# Nanobody substitutions at the active-site face of a Halanaerobium glutaredoxin

The site on this Halanaerobium glutaredoxin mixes aliphatic side chains and a cysteine with acidic residues, amides and exposed backbone. A binder has to cover the nonpolar parts while compensating any polar groups that it shields from water.

Target sequence: MSLIGKIKNMINQKKIIYSSEVCSDCQLAEKFFKNNKIDIEIKHIENQENRKELKKRHGKVLVPTIILGNDKFIGFEQNKDMIKKKLNL

Starting nanobody (VHH): QVQLVETGGGSVQAGDSLTLSCAASERISSSSDVGWYRQVPGKEREPVAALYILRGSTNYADSVEGRFTISRDNAKNTMYLRMSSLKPEDTAVYYCAAYQGSRYREFLFYWGQGTQVTVSS

Modelled complex:
């Protein structure tokens, strides 16, 4: 596999959720990923660097922000069908 | 832009009680989730209590369960944290937080500037 192919594969496998305990939609998303055994990195906004990342991307702390490969979803419940499809569930 | 302002912090002795208040500068939706965080210098903020309005449920950190109670008065646009049986380990800056979620398609999270709670043994 070429270096470019390795980089594309890493991007396509990226799974991140920016999440908060005081966010019911975030907690539903975390439970969904856990129940479906999805290996996803949870970035808690209690961490200042995670907040800075969100502010850089959106100008605001928007949660949950869910990154699945090249796709980005803001909000879990409203995007649940598309998230399931992206994850082949 | 909504501003959250915490009050009620101070210095107390171990075993004392305190109630923290959090006022919002504008009315926030009655369906917003609310909560409290705390932070010790050099550490990350940690969640203390959450009130999930639409689910009708609460969650507390294990270290405060049974001692702290979160509540909300929608008429006063104010949130509270009643802290009892305080311990030196509860010493921290306390931040209130609110989440305006998918109902208004905002997904926006807020917190305040913090209030210091100091508990002496």
């Amino acid at each position: 596999m070429s270096l470019i192919g390795k980089i594309k594969n890493m991007i396509n496998q990226k799974k991140i959720i920016y999440s908060s305990e005081v966010c019911s939609d975030c907690q539903l998303a975390e439970k969904f990923f856990k129940n479906n055994k999805i290996d996803i990195e949870i970035k808690h906004i209690e961490n200042q660097e995670n907040r800075k990342e969100l502010k850089k991307r959106h100008g605001k702390v928007l949660v949950p922000t869910i990154i699945l490969g090249n796709d980005k979803f803001i909000g879990f419940e409203q995007n649940k069908d598309m998230i399931k499809k992206k994850l082949n569930l | 832009q909504v501003q959250l302002v915490e009050t009620g912090g101070g210095s107390v002795q171990a075993g004392d009680s305190l109630t923290l208040s959090c006022a919002a500068s504008e009315r926030i939706s009655s369906s917003s989730d609310v909560g409290w965080y705390r932070q010790v210098p050099g550490k990350e903020r940690e969640p203390v209590a959450a009130l999930y309005i639409l689910r009708g449920s609460t969650n507390y950190a294990d270290s405060v369960e049974g001692r702290f109670t979160i509540s909300r008065d929608n008429a006063k646009n104010t949130m509270y944290l009643r802290m009892s049986s305080l311990k030196p380990e509860d010493t921290a800056v306390y931040y209130c937080a609110a989440y305006q979620g998918s109902r208004y398609r905002e997904f926006l999270f807020y917190w305040g500037q913090g209030t210091q709670v100091t508990v002496s043994s």

All structures and changes in binding described here come from computation, not measurement. Numbering runs sequentially along each chain and follows no antibody scheme. Substitutions are always in the nanobody, and each variant is compared with its parent, the best design up to that point.

In the starting model, CDR1 and CDR2 meet the target stretch from Glu21 to Gln27, while CDR3 pairs with the backbone of target Val61 and Val63. The nanobody framework joins in, with Tyr37 against target Val22 and Trp111 against target Arg51.

## Phe107Pro and Leu108Trp

Predicted affinity is lower with Phe107Pro and Leu108Trp, both in CDR3. The parent's Phe107 forms a backbone hydrogen bond with target Val63 and rests against target Ile74, Gly75 and Gln78, while its Leu108 lies on target Lys60 and Leu62. The variant cannot be placed reliably, so either the lost phenyl ring or the bulky indole could be responsible.

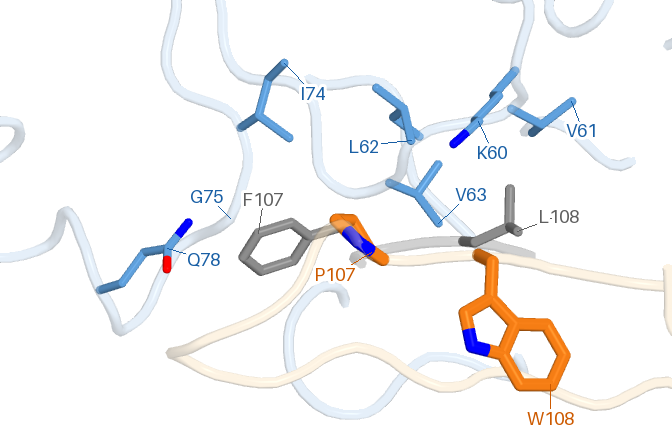
Phe107Pro and Leu108Trp near target Lys60, Leu62, Val63 and Ile74, with old side chains gray, new ones orange and target residues blue. In every panel, a dashed line is a polar contact in that particular model; some don't hold up in repeat predictions, and the text doesn't count them.

## Asp33Met and Arg55Thr

Asp33Met in CDR1 and Arg55Thr in CDR2 give much lower predicted affinity. The parent's Asp33 hydrogen-bonds to both the backbone and side chain of target Ser24, whereas its Arg55 only grazes the target. Methionine cannot reproduce those bonds, a plausible cause, although the variant's binding geometry is uncertain.

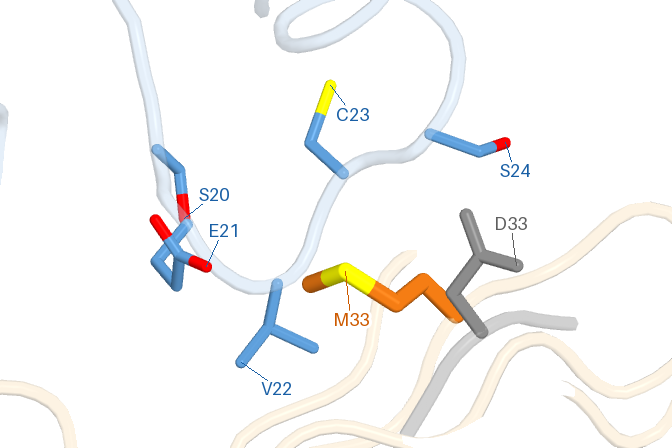
Asp33Met overlaid on the parent's pose, beside target Val22, Cys23 and Ser24.

## Tyr52Trp and Phe107Leu

With Tyr52Trp and Phe107Leu, predicted affinity is lower. In the parent's CDR2, Tyr52 hydrogen-bonds to target Glu21 and leans on target Ser24 and Gln27. Tryptophan is larger and lacks the hydroxyl, and leucine offers target Ile74 less surface than phenylalanine. No dependable structure shows which matters.

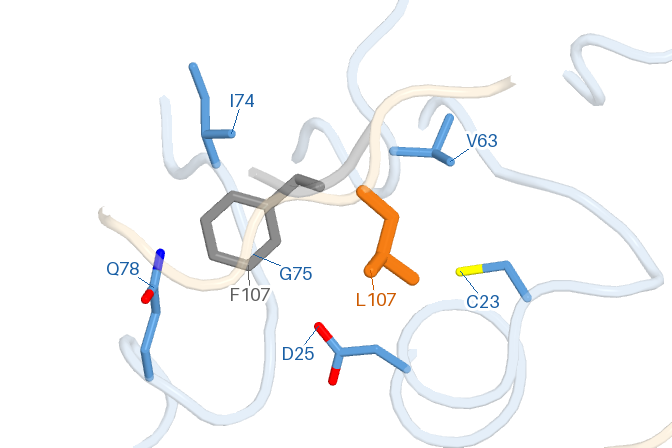
Phe107Leu with target Val63, Ile74, Gly75 and Gln78.

## Ser57Thr and Phe107Leu

Pairing Ser57Thr with Phe107Leu lowers predicted affinity sharply. Ser57 in CDR2 has no consistent target contact, and the variant's placement is unresolved. Leucine may cover target Ile74 less well, but the contacts do not explain why this pair fares worse than the previous one.

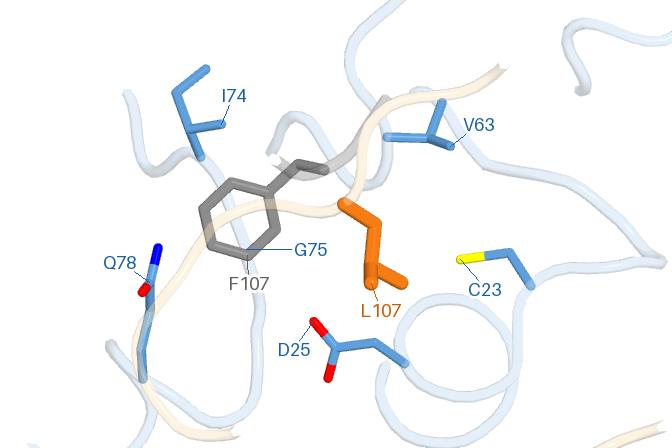
Phe107Leu among target Cys23, Asp25, Val63 and Ile74.

## Ile53Trp and Phe107Ala

The variant with Ile53Trp and Phe107Ala has far lower predicted affinity. Alanine removes the ring that covers target Ile74 and Gly75, while tryptophan adds bulk at a CDR2 position without a lasting target contact. Either could hurt, and the modelled complex is too uncertain to separate them.

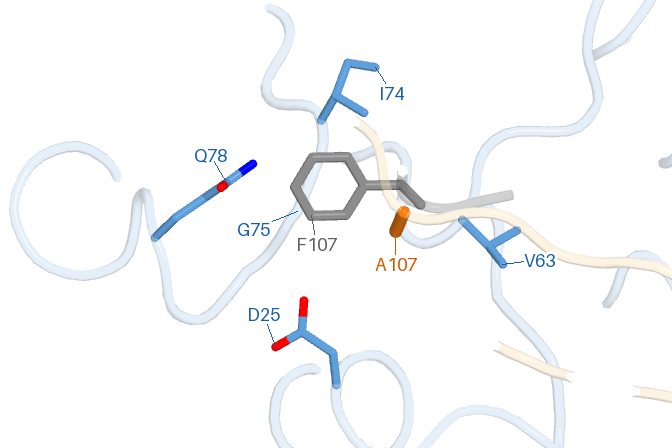
Phe107Ala beside target Val63, Ile74 and Gly75.

## Arg105Asn and Phe107Thr

Predicted affinity falls steeply with Arg105Asn and Phe107Thr. Both parent residues reach target Gln78, the arginine through a hydrogen bond and the phenylalanine through packing. The shorter replacements may leave that patch uncovered, though no reliable pose confirms it. The starting design remains the parent.

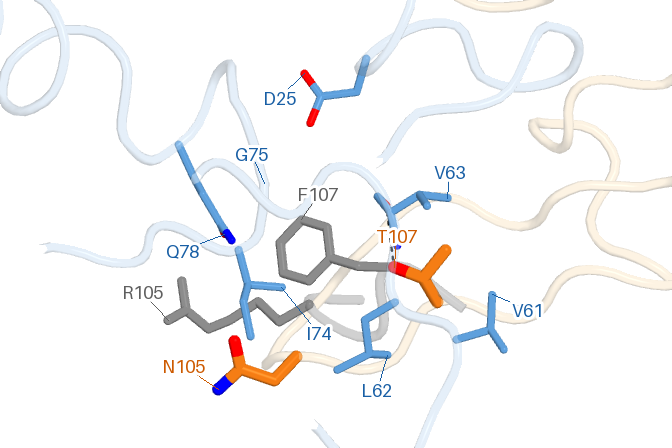
Arg105Asn and Phe107Thr near target Val63, Ile74 and Gln78.

## Tyr52Phe and Phe107Pro

Tyr52Phe and Phe107Pro give higher predicted affinity, and this variant becomes the parent. Binder Phe52 gives up the hydrogen bonds to target Glu21 and sits against target Val22 and Gln27. Binder Pro107 keeps the backbone bond to target Val63 and nestles against that valine and target Ile74. Elsewhere, binder Glu106 gains a salt bridge to target Lys60, while binder Asn59 loses its bond to target Glu21.

Proline can still accept a hydrogen bond through its carbonyl, and its ring may hold CDR3 in a suitable shape. The same proline loses ground alongside Leu108Trp, however, so its partner matters and neither substitution earns sole credit.

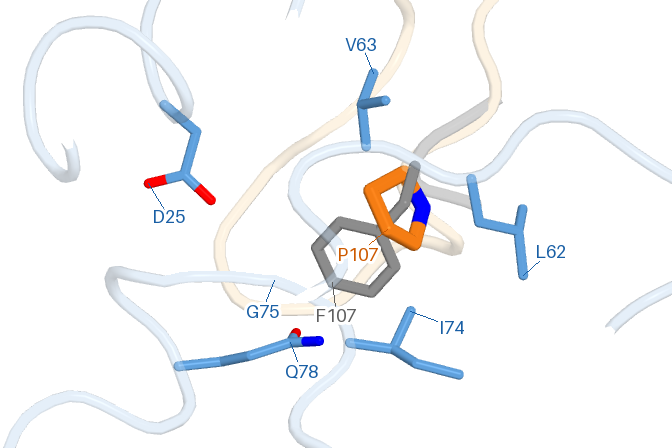
Phe107Pro with target Leu62, Val63 and Ile74.

## Arg103Ser and Pro107Glu

Arg103Ser and Pro107Glu leave predicted affinity far below the new parent's. Arg103 in CDR3 only brushes target Gln78, whereas binder Pro107 lies on target Val63 and Ile74. A carboxylate would probably be costly on that nonpolar patch, but the variant has no trustworthy pose.

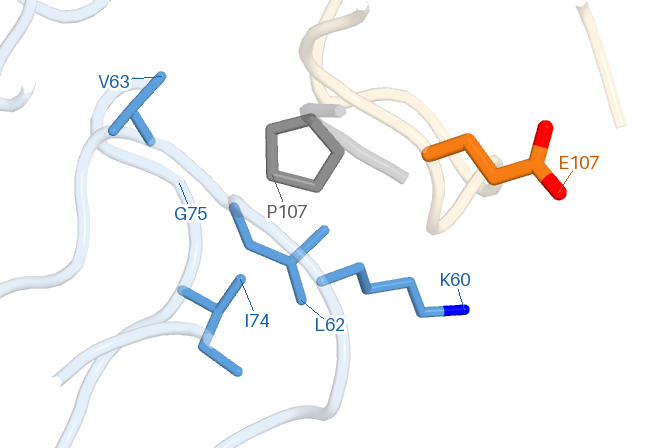
Pro107Glu superimposed on the parent's pose, near target Leu62, Val63 and Ile74.

## Arg55Leu and Tyr99Val

With Arg55Leu and Tyr99Val, predicted affinity is much higher, and both are carried forward. Binder position 55 trades a hydrogen bond to target Gln27 for packing against target Gln27 and Leu28. In CDR3, Val99 still touches target Cys23 and Val63, but loses the tyrosine's contact with target Asp25 and its bond to the target Val63 backbone. Binder Asp33 and Phe52 now also reach target Cys23.

Leucine plausibly suits the nonpolar side of the target helix, and the smaller valine may let neighboring loops settle closer. Their separate contributions are unknown.

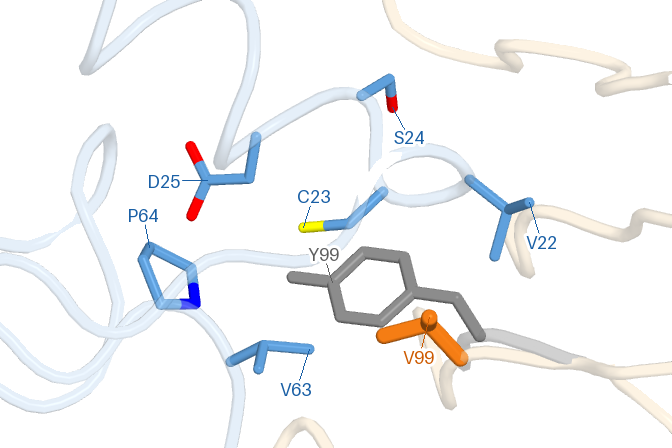
Tyr99Val beside target Cys23, Asp25 and Val63.

## Phe52Trp and Leu55Asn

Phe52Trp with Leu55Asn lowers predicted affinity. The parent's Phe52 lies along target Glu21 to Ser24 and touches target Gln27. Tryptophan retains part of that packing and hydrogen-bonds to the backbone of target Glu21 and Val22, while binder Asn55 makes no persistent contact. The new bonds apparently fail to repay the lost packing, including that against target Leu28.

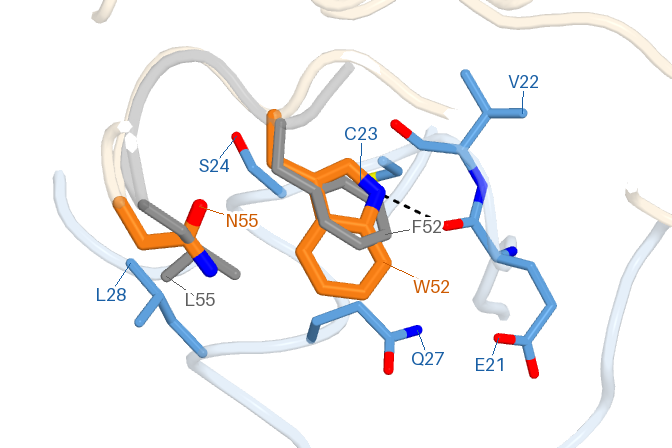
Phe52Trp and Leu55Asn with target Glu21, Val22, Gln27 and Leu28.

## Leu55Ile and Pro107Ala

Predicted affinity is much lower for Leu55Ile with Pro107Ala. Binder Ile55 still reaches target Leu28, but touches target Ser24 in place of Gln27. Binder Ala107 preserves the backbone bond to target Val63 while losing the packing against target Val63 and Ile74. Side-chain shape and loop stiffness may therefore matter even when both positions stay nonpolar.

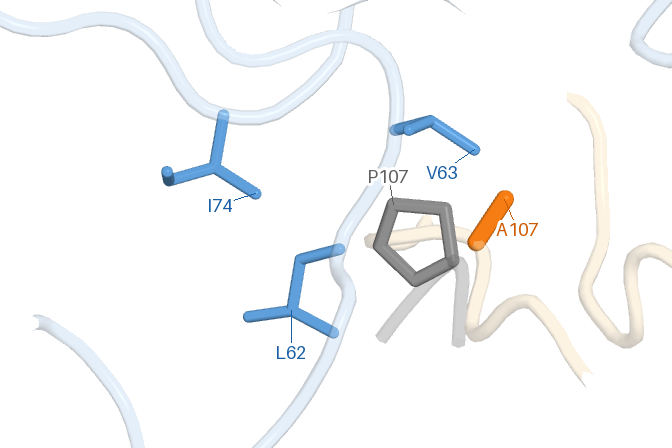
Pro107Ala next to target Leu62, Val63 and Ile74.

## Asp33Tyr and Phe109Arg

Asp33Tyr and Phe109Arg bring a large drop in predicted affinity. Tyrosine puts a bulky ring where aspartate bonds to target Ser24. Arginine puts a charge where Phe109 of CDR3 covers target Val22, Ile45 and Val61. Both look like chemical mismatches, judging from the parent alone, since the variant's pose is uncertain.

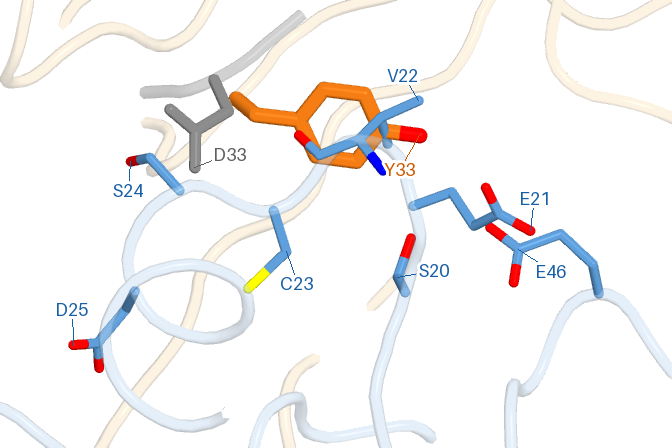
Asp33Tyr laid onto the parent's pose, near target Cys23, Ser24 and Asp25.

## Phe52Ile and Leu108Arg

Combining Phe52Ile and Leu108Arg makes predicted affinity far lower. Branched isoleucine may not match the flat ring's fit along target Glu21 to Ser24. Arginine replaces a nonpolar contact with target Leu62 and could bring positive charge near target Lys60. The variant's own contacts cannot be assigned with confidence.

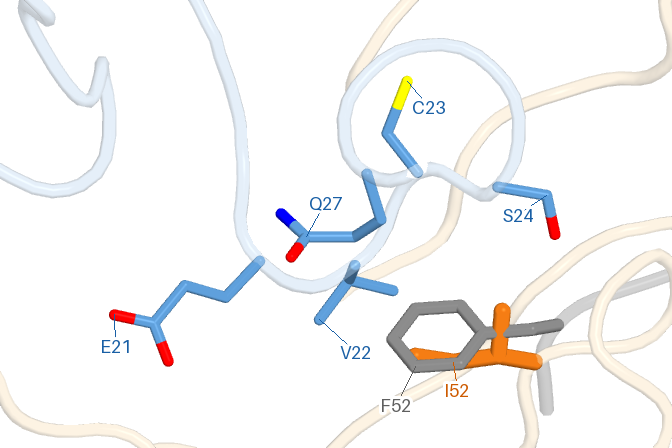
Phe52Ile with target Glu21, Val22, Cys23, Ser24 and Gln27.

## Asp33Asn and Pro107Phe

For Asp33Asn with Pro107Phe, predicted affinity is much lower. Asparagine keeps aspartate's size but loses its charge, which may weaken the bonds to target Ser24. Restoring phenylalanine removes proline's constraint beside target Val63. No clear binding arrangement emerges, and either change could be responsible.

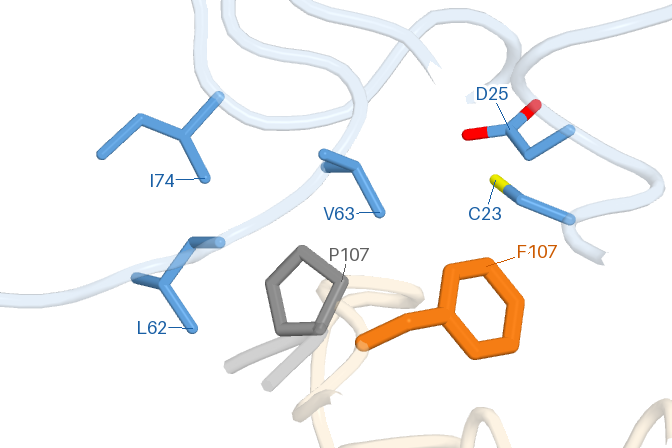
Pro107Phe near target Asp25, Val63 and Ile74.

## Leu55Arg and Val99Thr

Leu55Arg and Val99Thr reduce predicted affinity greatly. The restored arginine touches target Ser24 instead of target Gln27 and Leu28. Binder Thr99 stays on target Cys23 and bonds to the backbone of target Val22, but leaves target Val63. Binder Ala50 and Phe52 also lose contacts. As with Phe52Trp and Leu55Asn, added hydrogen bonding seems a poor exchange for nonpolar fit.

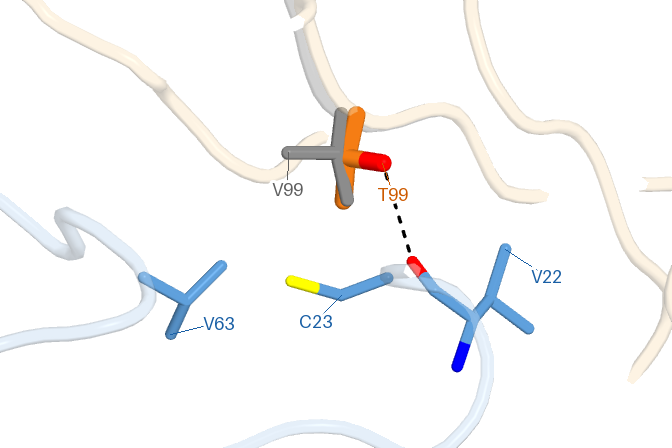
Val99Thr among target Val22, Cys23 and Val63.

## Asp33Glu and Leu108Pro

Much lower predicted affinity follows from Asp33Glu and Leu108Pro. Glutamate keeps the charge, but its extra methylene may misalign it with target Ser24. Proline removes the leucine resting on target Leu62 and could distort CDR3 between its backbone bonds to the target. Both ideas are tentative without a credible pose.

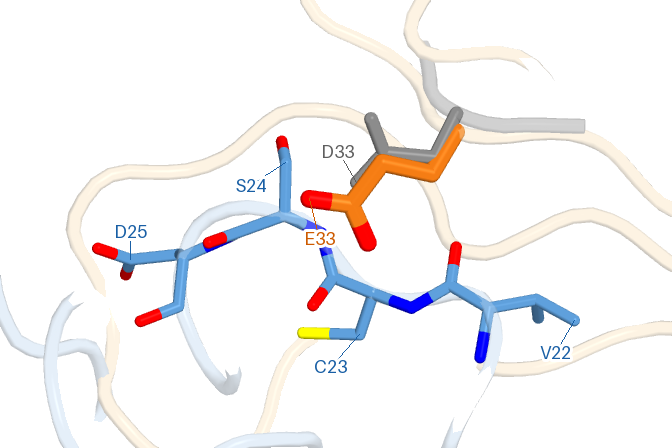
Asp33Glu overlaid on the parent's pose, with target Cys23, Ser24 and Asp25.

## Leu55Ser and Pro107Leu

With Leu55Ser and Pro107Leu, predicted affinity drops a long way. Binder Ser55 loses touch with target Gln27 and Leu28. Binder Leu107 keeps the backbone bond and packing at target Val63, but meets target Asp25 in place of Ile74. Two nonpolar target patches thus lose their partners, which may explain the result.

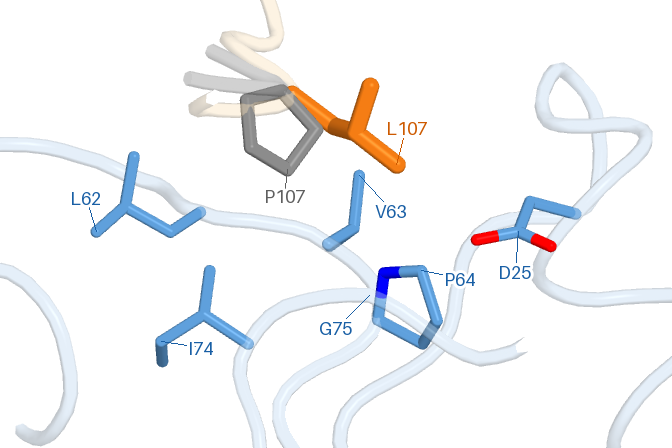
Pro107Leu beside target Asp25, Val63 and Ile74.

## Pro107Leu and Leu108Arg

Pro107Leu together with Leu108Arg gives far lower predicted affinity. The backbone bond to target Val63 survives, but binder Leu107 lies against target Asp25 rather than Val63 and Ile74. At binder position 108, contact shifts from target Leu62 to target Lys60. Leucine beside an acid and arginine beside a lysine both look less favorable than the parent's nonpolar pairings.

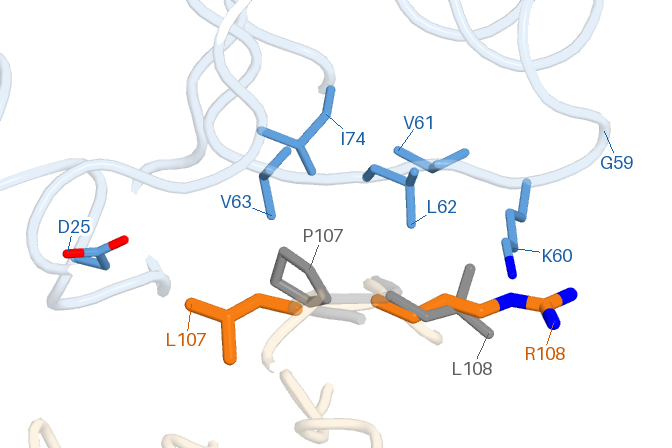
Pro107Leu and Leu108Arg with target Asp25, Lys60, Leu62 and Val63.

## Gly35Thr and Ile53Leu

Predicted affinity is much lower with Gly35Thr and Ile53Leu. In the parent, Gly35 of CDR1 only skims target Val22, and Ile53 of CDR2 only skims target Ser24. Such light contacts do not explain the loss, and the variant cannot be positioned reliably. Threonine may simply need room that glycine does not.

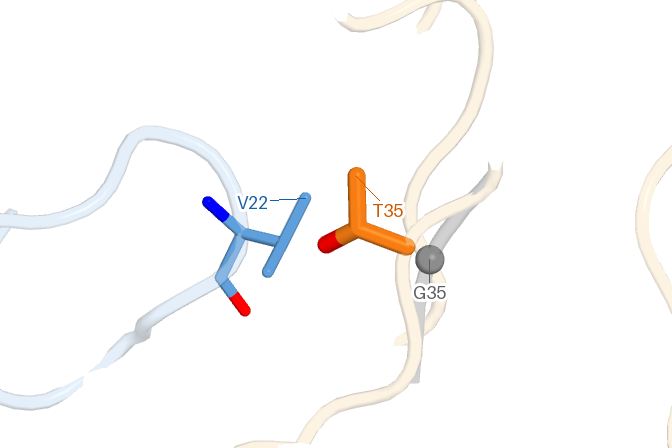
Gly35Thr superimposed on the parent's pose, beside target Val22.

## The resulting design

The best design overall carries Tyr52Phe, Arg55Leu, Tyr99Val and Phe107Pro, and its predicted affinity is much higher than the starting nanobody's. Its interface is modelled with confidence, although real binding is untested.

Final sequence: QVQLVETGGGSVQAGDSLTLSCAASERISSSSDVGWYRQVPGKEREPVAALFILLGSTNYADSVEGRFTISRDNAKNTMYLRMSSLKPEDTAVYYCAAVQGSRYREPLFYWGQGTQVTVSS

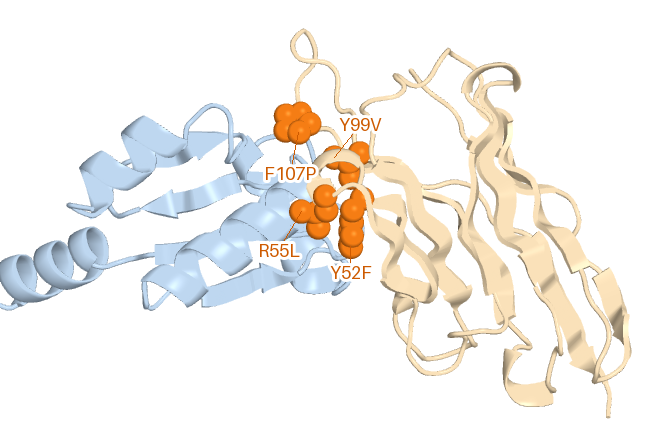
The whole final complex, with the target pale blue, the nanobody pale orange and side chains that differ from the start as orange spheres.

## What this target wants from a binder

The predictions favor close nonpolar packing around a few polar anchors. Because substitutions come in pairs, preferences at single positions are inferences.

Around target Val22 to Leu28, the favored binder has a short carboxylate, Asp33, bonded to target Ser24, and a flat nonpolar ring, Phe52, along the adjacent loop. Its Leu55 covers target Leu28, and its compact Val99 fits against target Cys23 and Val63.

Further along CDR3, the predictions favor backbone bonds from binder Pro107 and Phe109 to target Val63 and Val61, supported by nonpolar side chains. Binder Pro107 meets target Ile74, binder Leu108 meets target Leu62, and binder Phe109 covers target Val22 and Ile45. Binder Glu106 adds a salt bridge to target Lys60, and framework Tyr37 and Trp111 extend the interface, though none of these three is varied.

The predictions disfavor variants that replace binder Asp33, even conservatively, put charge at binder positions 107 to 109, or make positions 55 and 99 polar. Added bulk at binder Gly35 is also suspect. On this surface, a new hydrogen bond is not expected to make up for lost packing.